# An antibody Fv against an HPr family phosphocarrier protein

The target was an HPr family phosphocarrier protein from Eubacteriales.

Target sequence: MKEFSYVVTQAEGLHVRPAGILAKQAAKYQSDIWLLFNEKKVSARRLFAIMGLGVKCGASVTVQIEGPDEEQACQDILELFQNQL

Starting design: VH: EVQLQESGPSLVKPSQTLSLTCSVTGDSVTSSIWSWIRKFPGNKLEYMGYIYPGGGTYYHPSLKSRISITRDTSKNQHYLQLSSVTTEDTATYYCANTVRMYWGEGTLVTVSA VL: DIVLTQSPATLSVTPGDSVSLSCRASQSVSDDLHWYQQKSHESPRLLIKYADELSSGIPSRFSGSGSGTDFTLSINSVETEDFGMYFCQQQFGSTITFGGGTKLEIK

Predicted starting complex, target first:
Amino acid sequence: MKEFSYVVTQAEGLHVRPAGILAKQAAKYQSDIWLLFNEKKVSARRLFAIMGLGVKCGASVTVQIEGPDEEQACQDILELFQNQL
Amino acid sequence: EVQLQESGPSLVKPSQTLSLTCSVTGDSVTSSIWSWIRKFPGNKLEYMGYIYPGGGTYYHPSLKSRISITRDTSKNQHYLQLSSVTTEDTATYYCANTVRMYWGEGTLVTVSA
Amino acid sequence: DIVLTQSPATLSVTPGDSVSLSCRASQSVSDDLHWYQQKSHESPRLLIKYADELSSGIPSRFSGSGSGTDFTLSINSVETEDFGMYFCQQQFGSTITFGGGTKLEIK
């Protein structure tokens, strides 16, 4: 299991466009990818579940990744957050 | 425990603006994603758009020039306005919670001269 | 837009029959595919969320399967209250879409 936390820098938070980018990327991996925020845990593959967390700019979200491709998924998802989220 | 109730006119004339209200009870209009959906004669369903917790909106591209979704947090309501209506806008209109996937009762709006 | 194609358009059955309804997406929606039932003069009722998760309060004779582009709603031993319209819906894309529906009617 891999885990990291990230402070969202997008002005509108994990809104439609950033959340959609994340959901499409997350769907490429066999590993489970979870977002944790304010004691809620949702799949990063589910666009409206991501947006429903209400993550705003400056808020910290935790990502947990577990499965057969967790190393590659963690690397790619972290890079996605850094470059586009 | 959560209830969604649509209200507004049942008859609208062509070229007018259709205005509907969704009253939310048992949940907060600022705590989730709230949407409008319509069902045409012939059972075709169309998601029209939605409003986020932060107040931003997303509209179906085919409606983008005519649609407005707004809210009033003090009344715990959100609203649909659809301008320049034609008879093709005749439908049953529903408000819904997109995250939890539950719907209001729906209200039939007929556009007729 | 992601197009959802449902088949058959109409399915005529006798109570007690088991049936399957198909929903095919024009591109992958992962598991973000949901099934609703709508009876005459009622709001849509969520049956299955995320392809195979039975919604709260829905009888276990309903089940869902599939991933990506091909999805199935199954009803084991249809009961008289099951007649009505069935819609699939995806929300993997930012533009949410529905299938055209399958009418389940008494033979």

Every structure and binding outcome described here was predicted by computation, not measured.

## The heavy-chain loops around Phe48 and Met51

Heavy-chain Tyr52Ser (numbered sequentially along each chain) left predicted binding about the same, so the starting design remained the incumbent, the best design so far. The tyrosine had rested against target His15, Val16 and Met51, whereas serine only grazed His15. The contacts did not explain why this cost so little.

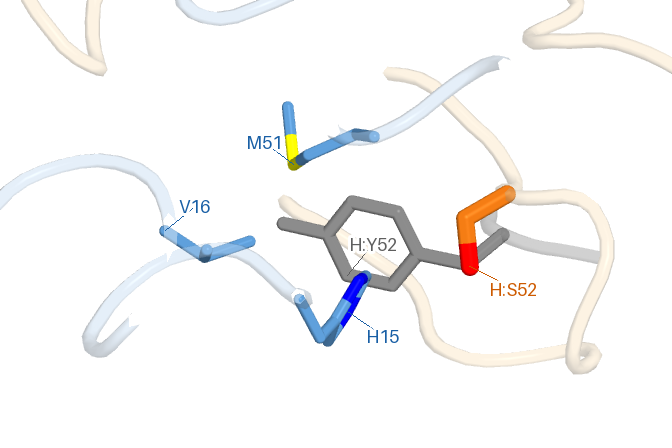
Heavy-chain Tyr52Ser beside target His15, Val16 and Met51, with the old side chain gray, the new one orange and target residues blue. These views use one predicted model apiece and draw its polar contacts as dashes; only those that persist from model to model count as bonds in the text.

The heavy-chain Ile33Leu variant, in CDR-H1, was a poorer predicted binder. Leucine met target Phe48 and Met51 as isoleucine had, but its different branching apparently disturbed its neighbors. Heavy-chain Val99 gained target Phe48 and Gly52, while heavy-chain Tyr52 lost Val16 and Thr98 lost Phe48.

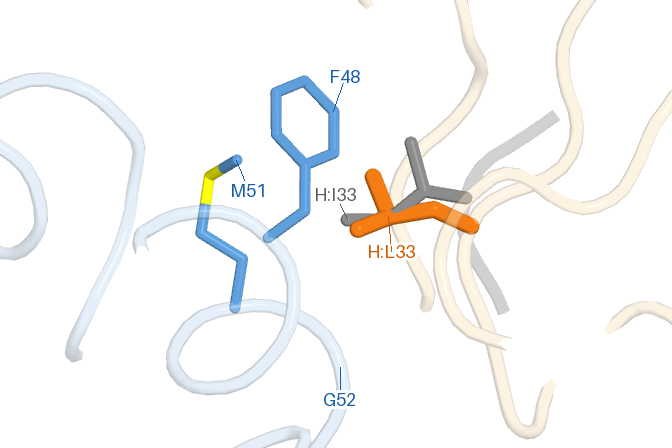
Heavy-chain Ile33Leu with target Phe48, Met51 and Gly52.

With heavy-chain Pro53Phe, in CDR-H2, the design was predicted to bind more tightly and became the incumbent. Proline had made no lasting contact, but phenylalanine lay against target Gly54 and Lys56. A flat ring can cover the backbone exposed at a glycine and the hydrocarbon stem of a lysine, which probably outweighed heavy-chain Tyr52 losing touch with target Val16.

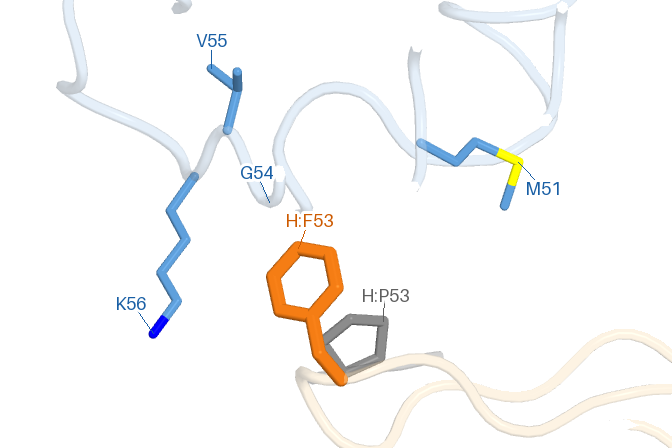
Heavy-chain Pro53Phe with target Met51, Gly54, Val55 and Lys56.

## The light chain beside Arg46

Light-chain Asp32Leu was expected to be a much weaker binder. The aspartate had sat loosely beside target Arg45, Arg46 and Leu47; leucine pressed against Arg46. Heavy-chain Tyr52 gained a hydrogen bond to the backbone of target Leu14, but heavy-chain Ile33 lost Phe48, and light-chain Phe92 lost Ala23 and Ala27. The arginines likely favored a negative charge nearby, even without a steady salt bridge.

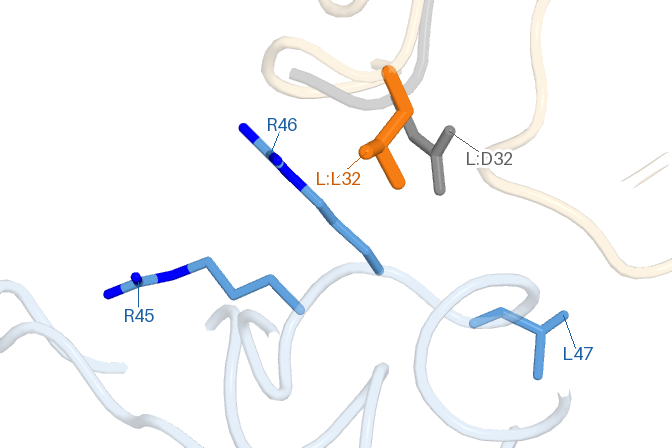
Light-chain Asp32Leu with target Arg45, Arg46 and Leu47.

## The heavy-chain hydrophobic contacts

Heavy-chain Ile33Val gave a far better predicted binder, which replaced the incumbent. Valine, one carbon smaller, still reached target Phe48 and Met51. Heavy-chain Tyr50 and Tyr52 now both met target Val16, and Phe53 reached Leu14. Trimming the side chain seemed to let the neighboring rings settle closer to the target.

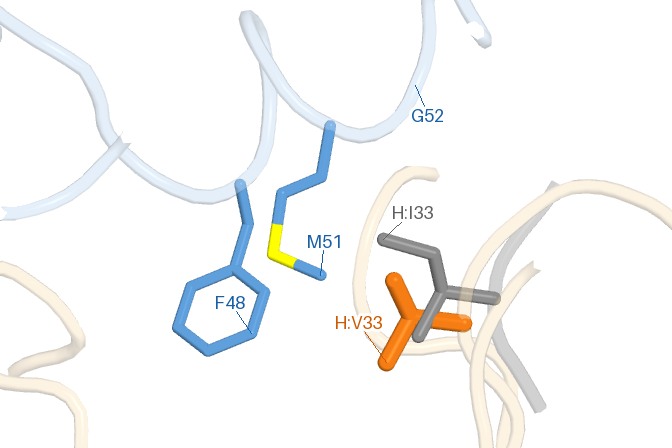
Heavy-chain Ile33Val with target Phe48, Met51 and Gly52.

Heavy-chain Val33Ala was predicted to bind far more weakly. Alanine kept target Phe48 but no longer reached Met51, suggesting that a lone methyl group left this hydrophobic space underfilled.

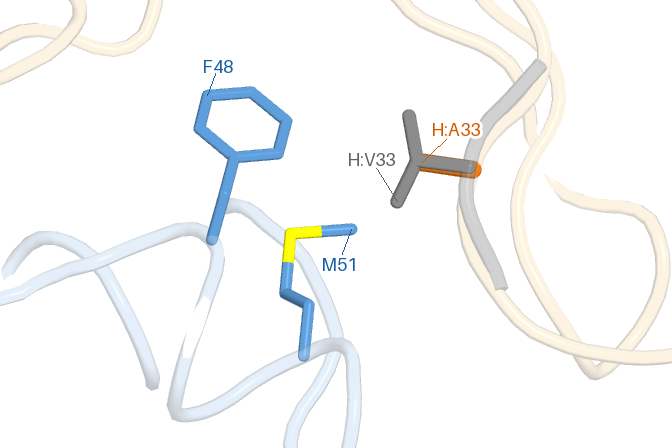
Heavy-chain Val33Ala with target Phe48 and Met51.

In CDR-H3, heavy-chain Thr98Val made a much poorer predicted binder. Both side chains touched target Phe48, but CDR-H2 contacts shifted. Heavy-chain Tyr50 gained Met51, Tyr52 exchanged Val16 for a hydrogen bond to Glu12, and Phe53 exchanged Leu14 and His15 for Val55. Because valine closely matches threonine in shape, the lost hydroxyl was the likely cause, although it had shown no hydrogen bond to the target.

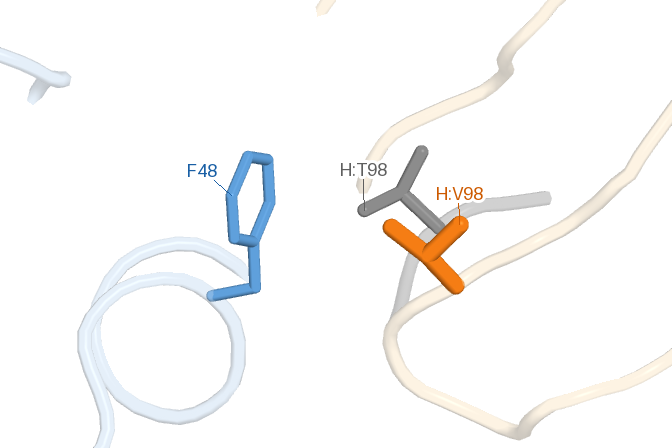
Heavy-chain Thr98Val with target Phe48.

The heavy-chain Tyr52Leu variant was expected to be a far weaker binder. Leucine retained target His15, Val16 and Met51, yet heavy-chain Val33 lost Met51 and Phe53 lost Leu14. Since serine had been tolerated in the starting design, the fault may have lain with leucine's branched bulk, or with a greater need for tyrosine once its neighbors had changed.

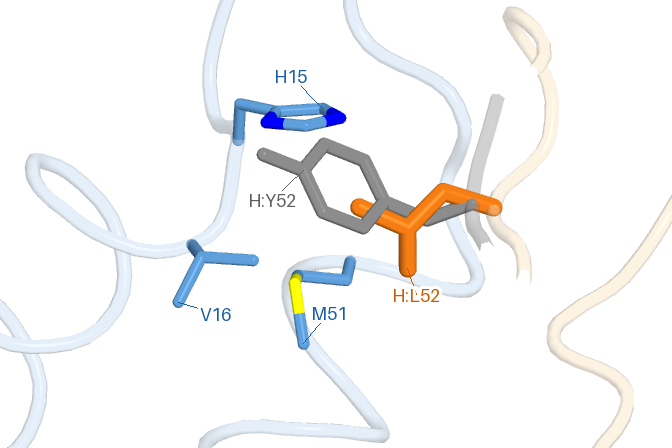
Heavy-chain Tyr52Leu with target His15, Val16 and Met51.

## The light-chain loops near Lys24 and Ala27

Light-chain Ser30Ala made no clear difference to predicted binding and was not kept. Serine had brushed target Ala27 and Arg45, and alanine brushed only Ala27, so the hydroxyl apparently contributed little.

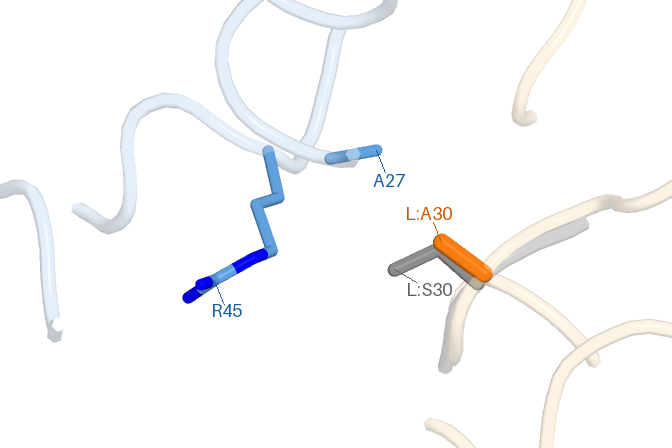
Light-chain Ser30Ala with target Ala27 and Arg45.

Light-chain Gly93Asp/Ser94Ala, in CDR-L3, was predicted to bind more tightly and became the incumbent. Where glycine had only skimmed target Leu47 and Phe48, aspartate formed a salt bridge with Lys24. Alanine, like serine, stayed at the fringe of target Val16, Leu47 and Phe48. The charge pair was a plausible source of the gain, but this variant could not separate the changes.

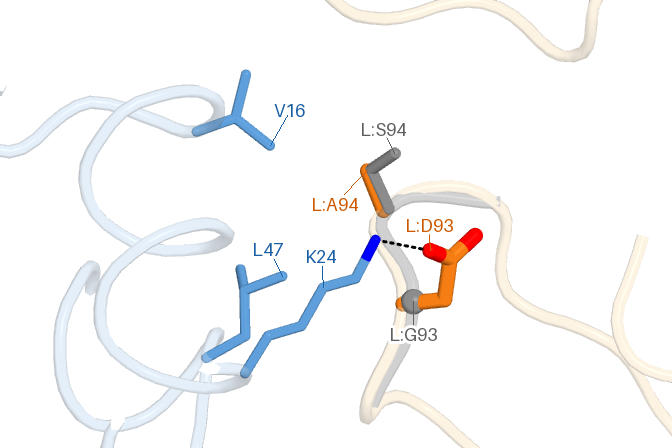
Light-chain Gly93Asp/Ser94Ala with target Val16, Lys24 and Leu47.

Light-chain Asp93Asn was a poorer predicted binder. Asparagine, similar in size but neutral, lost the salt bridge to target Lys24 and made only glancing contact with Leu47 and Phe48. Light-chain Phe92 also lost Lys24. This single change supported a role for the negative charge, which may also have held the lysine against the neighboring ring.

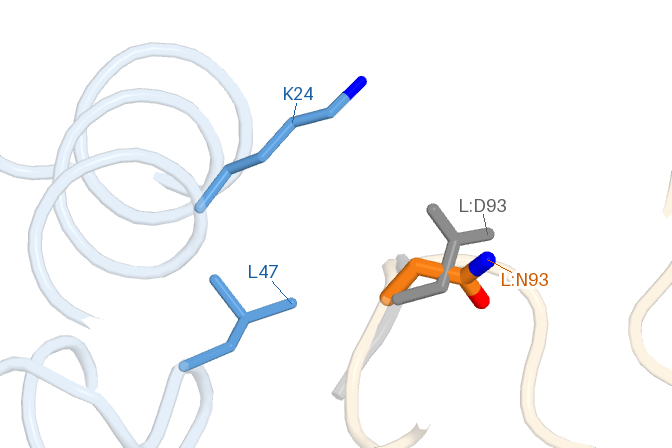
Light-chain Asp93Asn with target Lys24 and Leu47.

## Both chains, from Val16 to Arg46

The variant combining heavy-chain Tyr52Leu/light-chain Asp93Leu was predicted to bind much more weakly. Heavy-chain Leu52 kept target Met51 but not His15 or Val16, and light-chain Leu93 hovered near Lys24, Leu47 and Phe48 with no salt bridge. Heavy-chain Tyr50 also lost Val16, and Phe53 lost Leu14 and His15. Both changes could have contributed, given the earlier results at these positions.

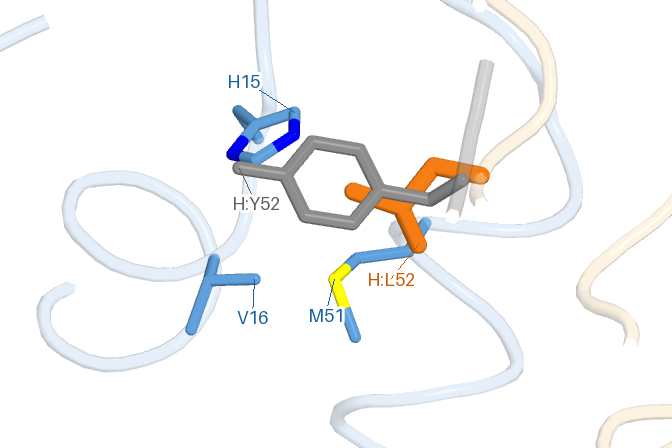
The heavy-chain Tyr52Leu change with target His15, Val16 and Met51.

Light-chain Asp52Thr/Thr95Leu was expected to bind about as well as the incumbent, which stayed in place. Neither position, in CDR-L2 and CDR-L3 respectively, engaged the target consistently before or after, which probably explained the indifference.

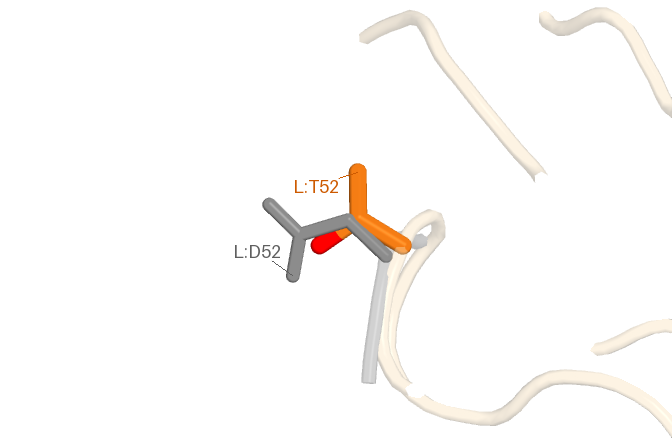
The light-chain Asp52Thr change, with no target residue close enough to draw.

Light-chain Tyr50Glu/Ala94Leu yielded a poorer predicted binder. Glutamate kept the tyrosine's contact with target Arg46 and added a salt bridge, while leucine turned alanine's loose approach into firm contact with Val16 and Leu47. Light-chain Asp32 also paired with Arg46, but Glu53 lost its bridge to it. Heavy-chain Tyr50 lost target Val16, and Val99 moved from Gly52 to Phe48. The new contacts seemed to displace existing ones, though neither change could be blamed alone.

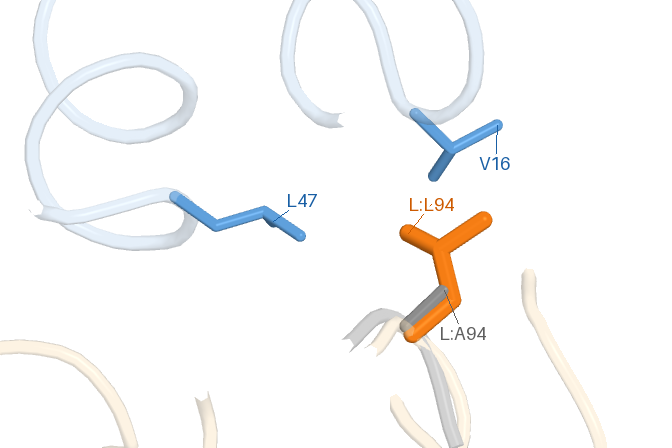
The light-chain Ala94Leu change with target Val16 and Leu47.

## The heavy-chain side of Phe48

Heavy-chain Thr98Leu was expected to be a weaker binder. Leucine preserved the contact with target Phe48. Heavy-chain Tyr50 gained Met51 and Val99 gained Phe48, but Tyr52 lost Val16 and Phe53 lost His15. Valine at this position had caused those same losses, suggesting that threonine's polar group helped to position the surrounding loops.

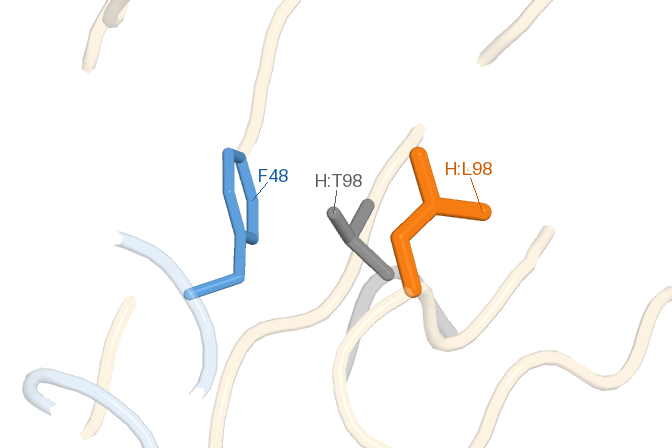
Heavy-chain Thr98Leu with target Phe48.

Heavy-chain Val33Phe produced a far poorer predicted binder. The ring touched target Phe48 and Met51 as valine had, but heavy-chain Tyr50 lost Val16, and Tyr52 lost both Val16 and Met51. Its bulk probably propped the tyrosines away from the target.

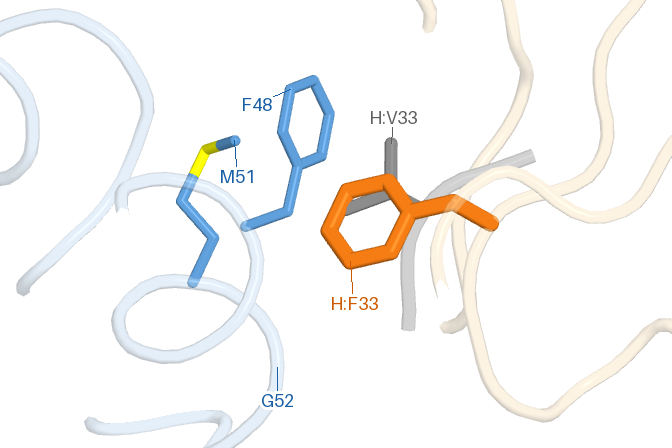
Heavy-chain Val33Phe with target Phe48, Met51 and Gly52.

## What the target asked of a binder

The best design carried heavy-chain Ile33Val/Pro53Phe and light-chain Gly93Asp/Ser94Ala. It was a far better predicted binder than the starting design, and its interface was modelled with confidence.

Final design: VH: EVQLQESGPSLVKPSQTLSLTCSVTGDSVTSSVWSWIRKFPGNKLEYMGYIYFGGGTYYHPSLKSRISITRDTSKNQHYLQLSSVTTEDTATYYCANTVRMYWGEGTLVTVSA VL: DIVLTQSPATLSVTPGDSVSLSCRASQSVSDDLHWYQQKSHESPRLLIKYADELSSGIPSRFSGSGSGTDFTLSINSVETEDFGMYFCQQQFDATITFGGGTKLEIK

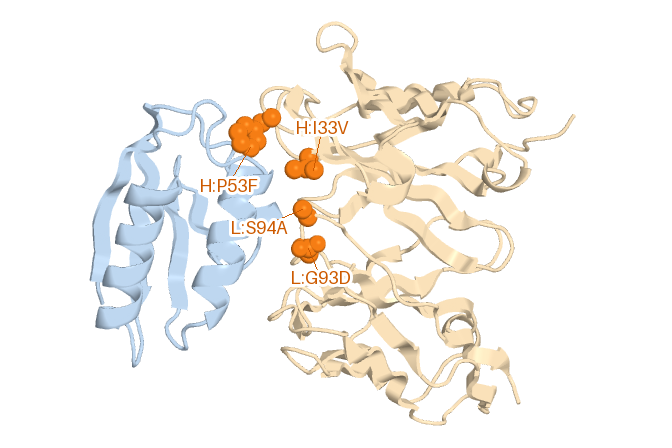
The whole final complex, with the target pale blue, the binder pale orange and side chains that differ from the start as orange spheres.

The predictions favored a closely fitted hydrophobic center. Target Phe48 was surrounded by heavy-chain Val33, Tyr50 and Thr98 and light-chain Gln91 and Ile96. Heavy-chain position 33 needed a compact, branched side chain that also reached Met51: valine did best, while alanine seemed too small and isoleucine, leucine and phenylalanine too large. Heavy-chain position 98 preferred threonine to the purely hydrophobic replacements tried.

Around that center, the models favored aromatic rings. Heavy-chain Phe53 covered target Leu14, His15, Met51, Gly54 and Lys56, and Tyr52 met His15, Val16 and Met51, although serine had sufficed there in the starting design. Light-chain Phe92 lay along target Ala23, Lys24 and Ala27.

Target Lys24 and Arg46 were best met by light-chain acids: Asp93 for the lysine, and Asp31 and Glu53 for the arginine, with Tyr50 against it and Asp32 nearby. The predictions argued against removing the charge at light-chain positions 32 or 93, placing leucine at heavy-chain position 52, or adding bulk that gained local contacts while pulling the heavy-chain rings off the target.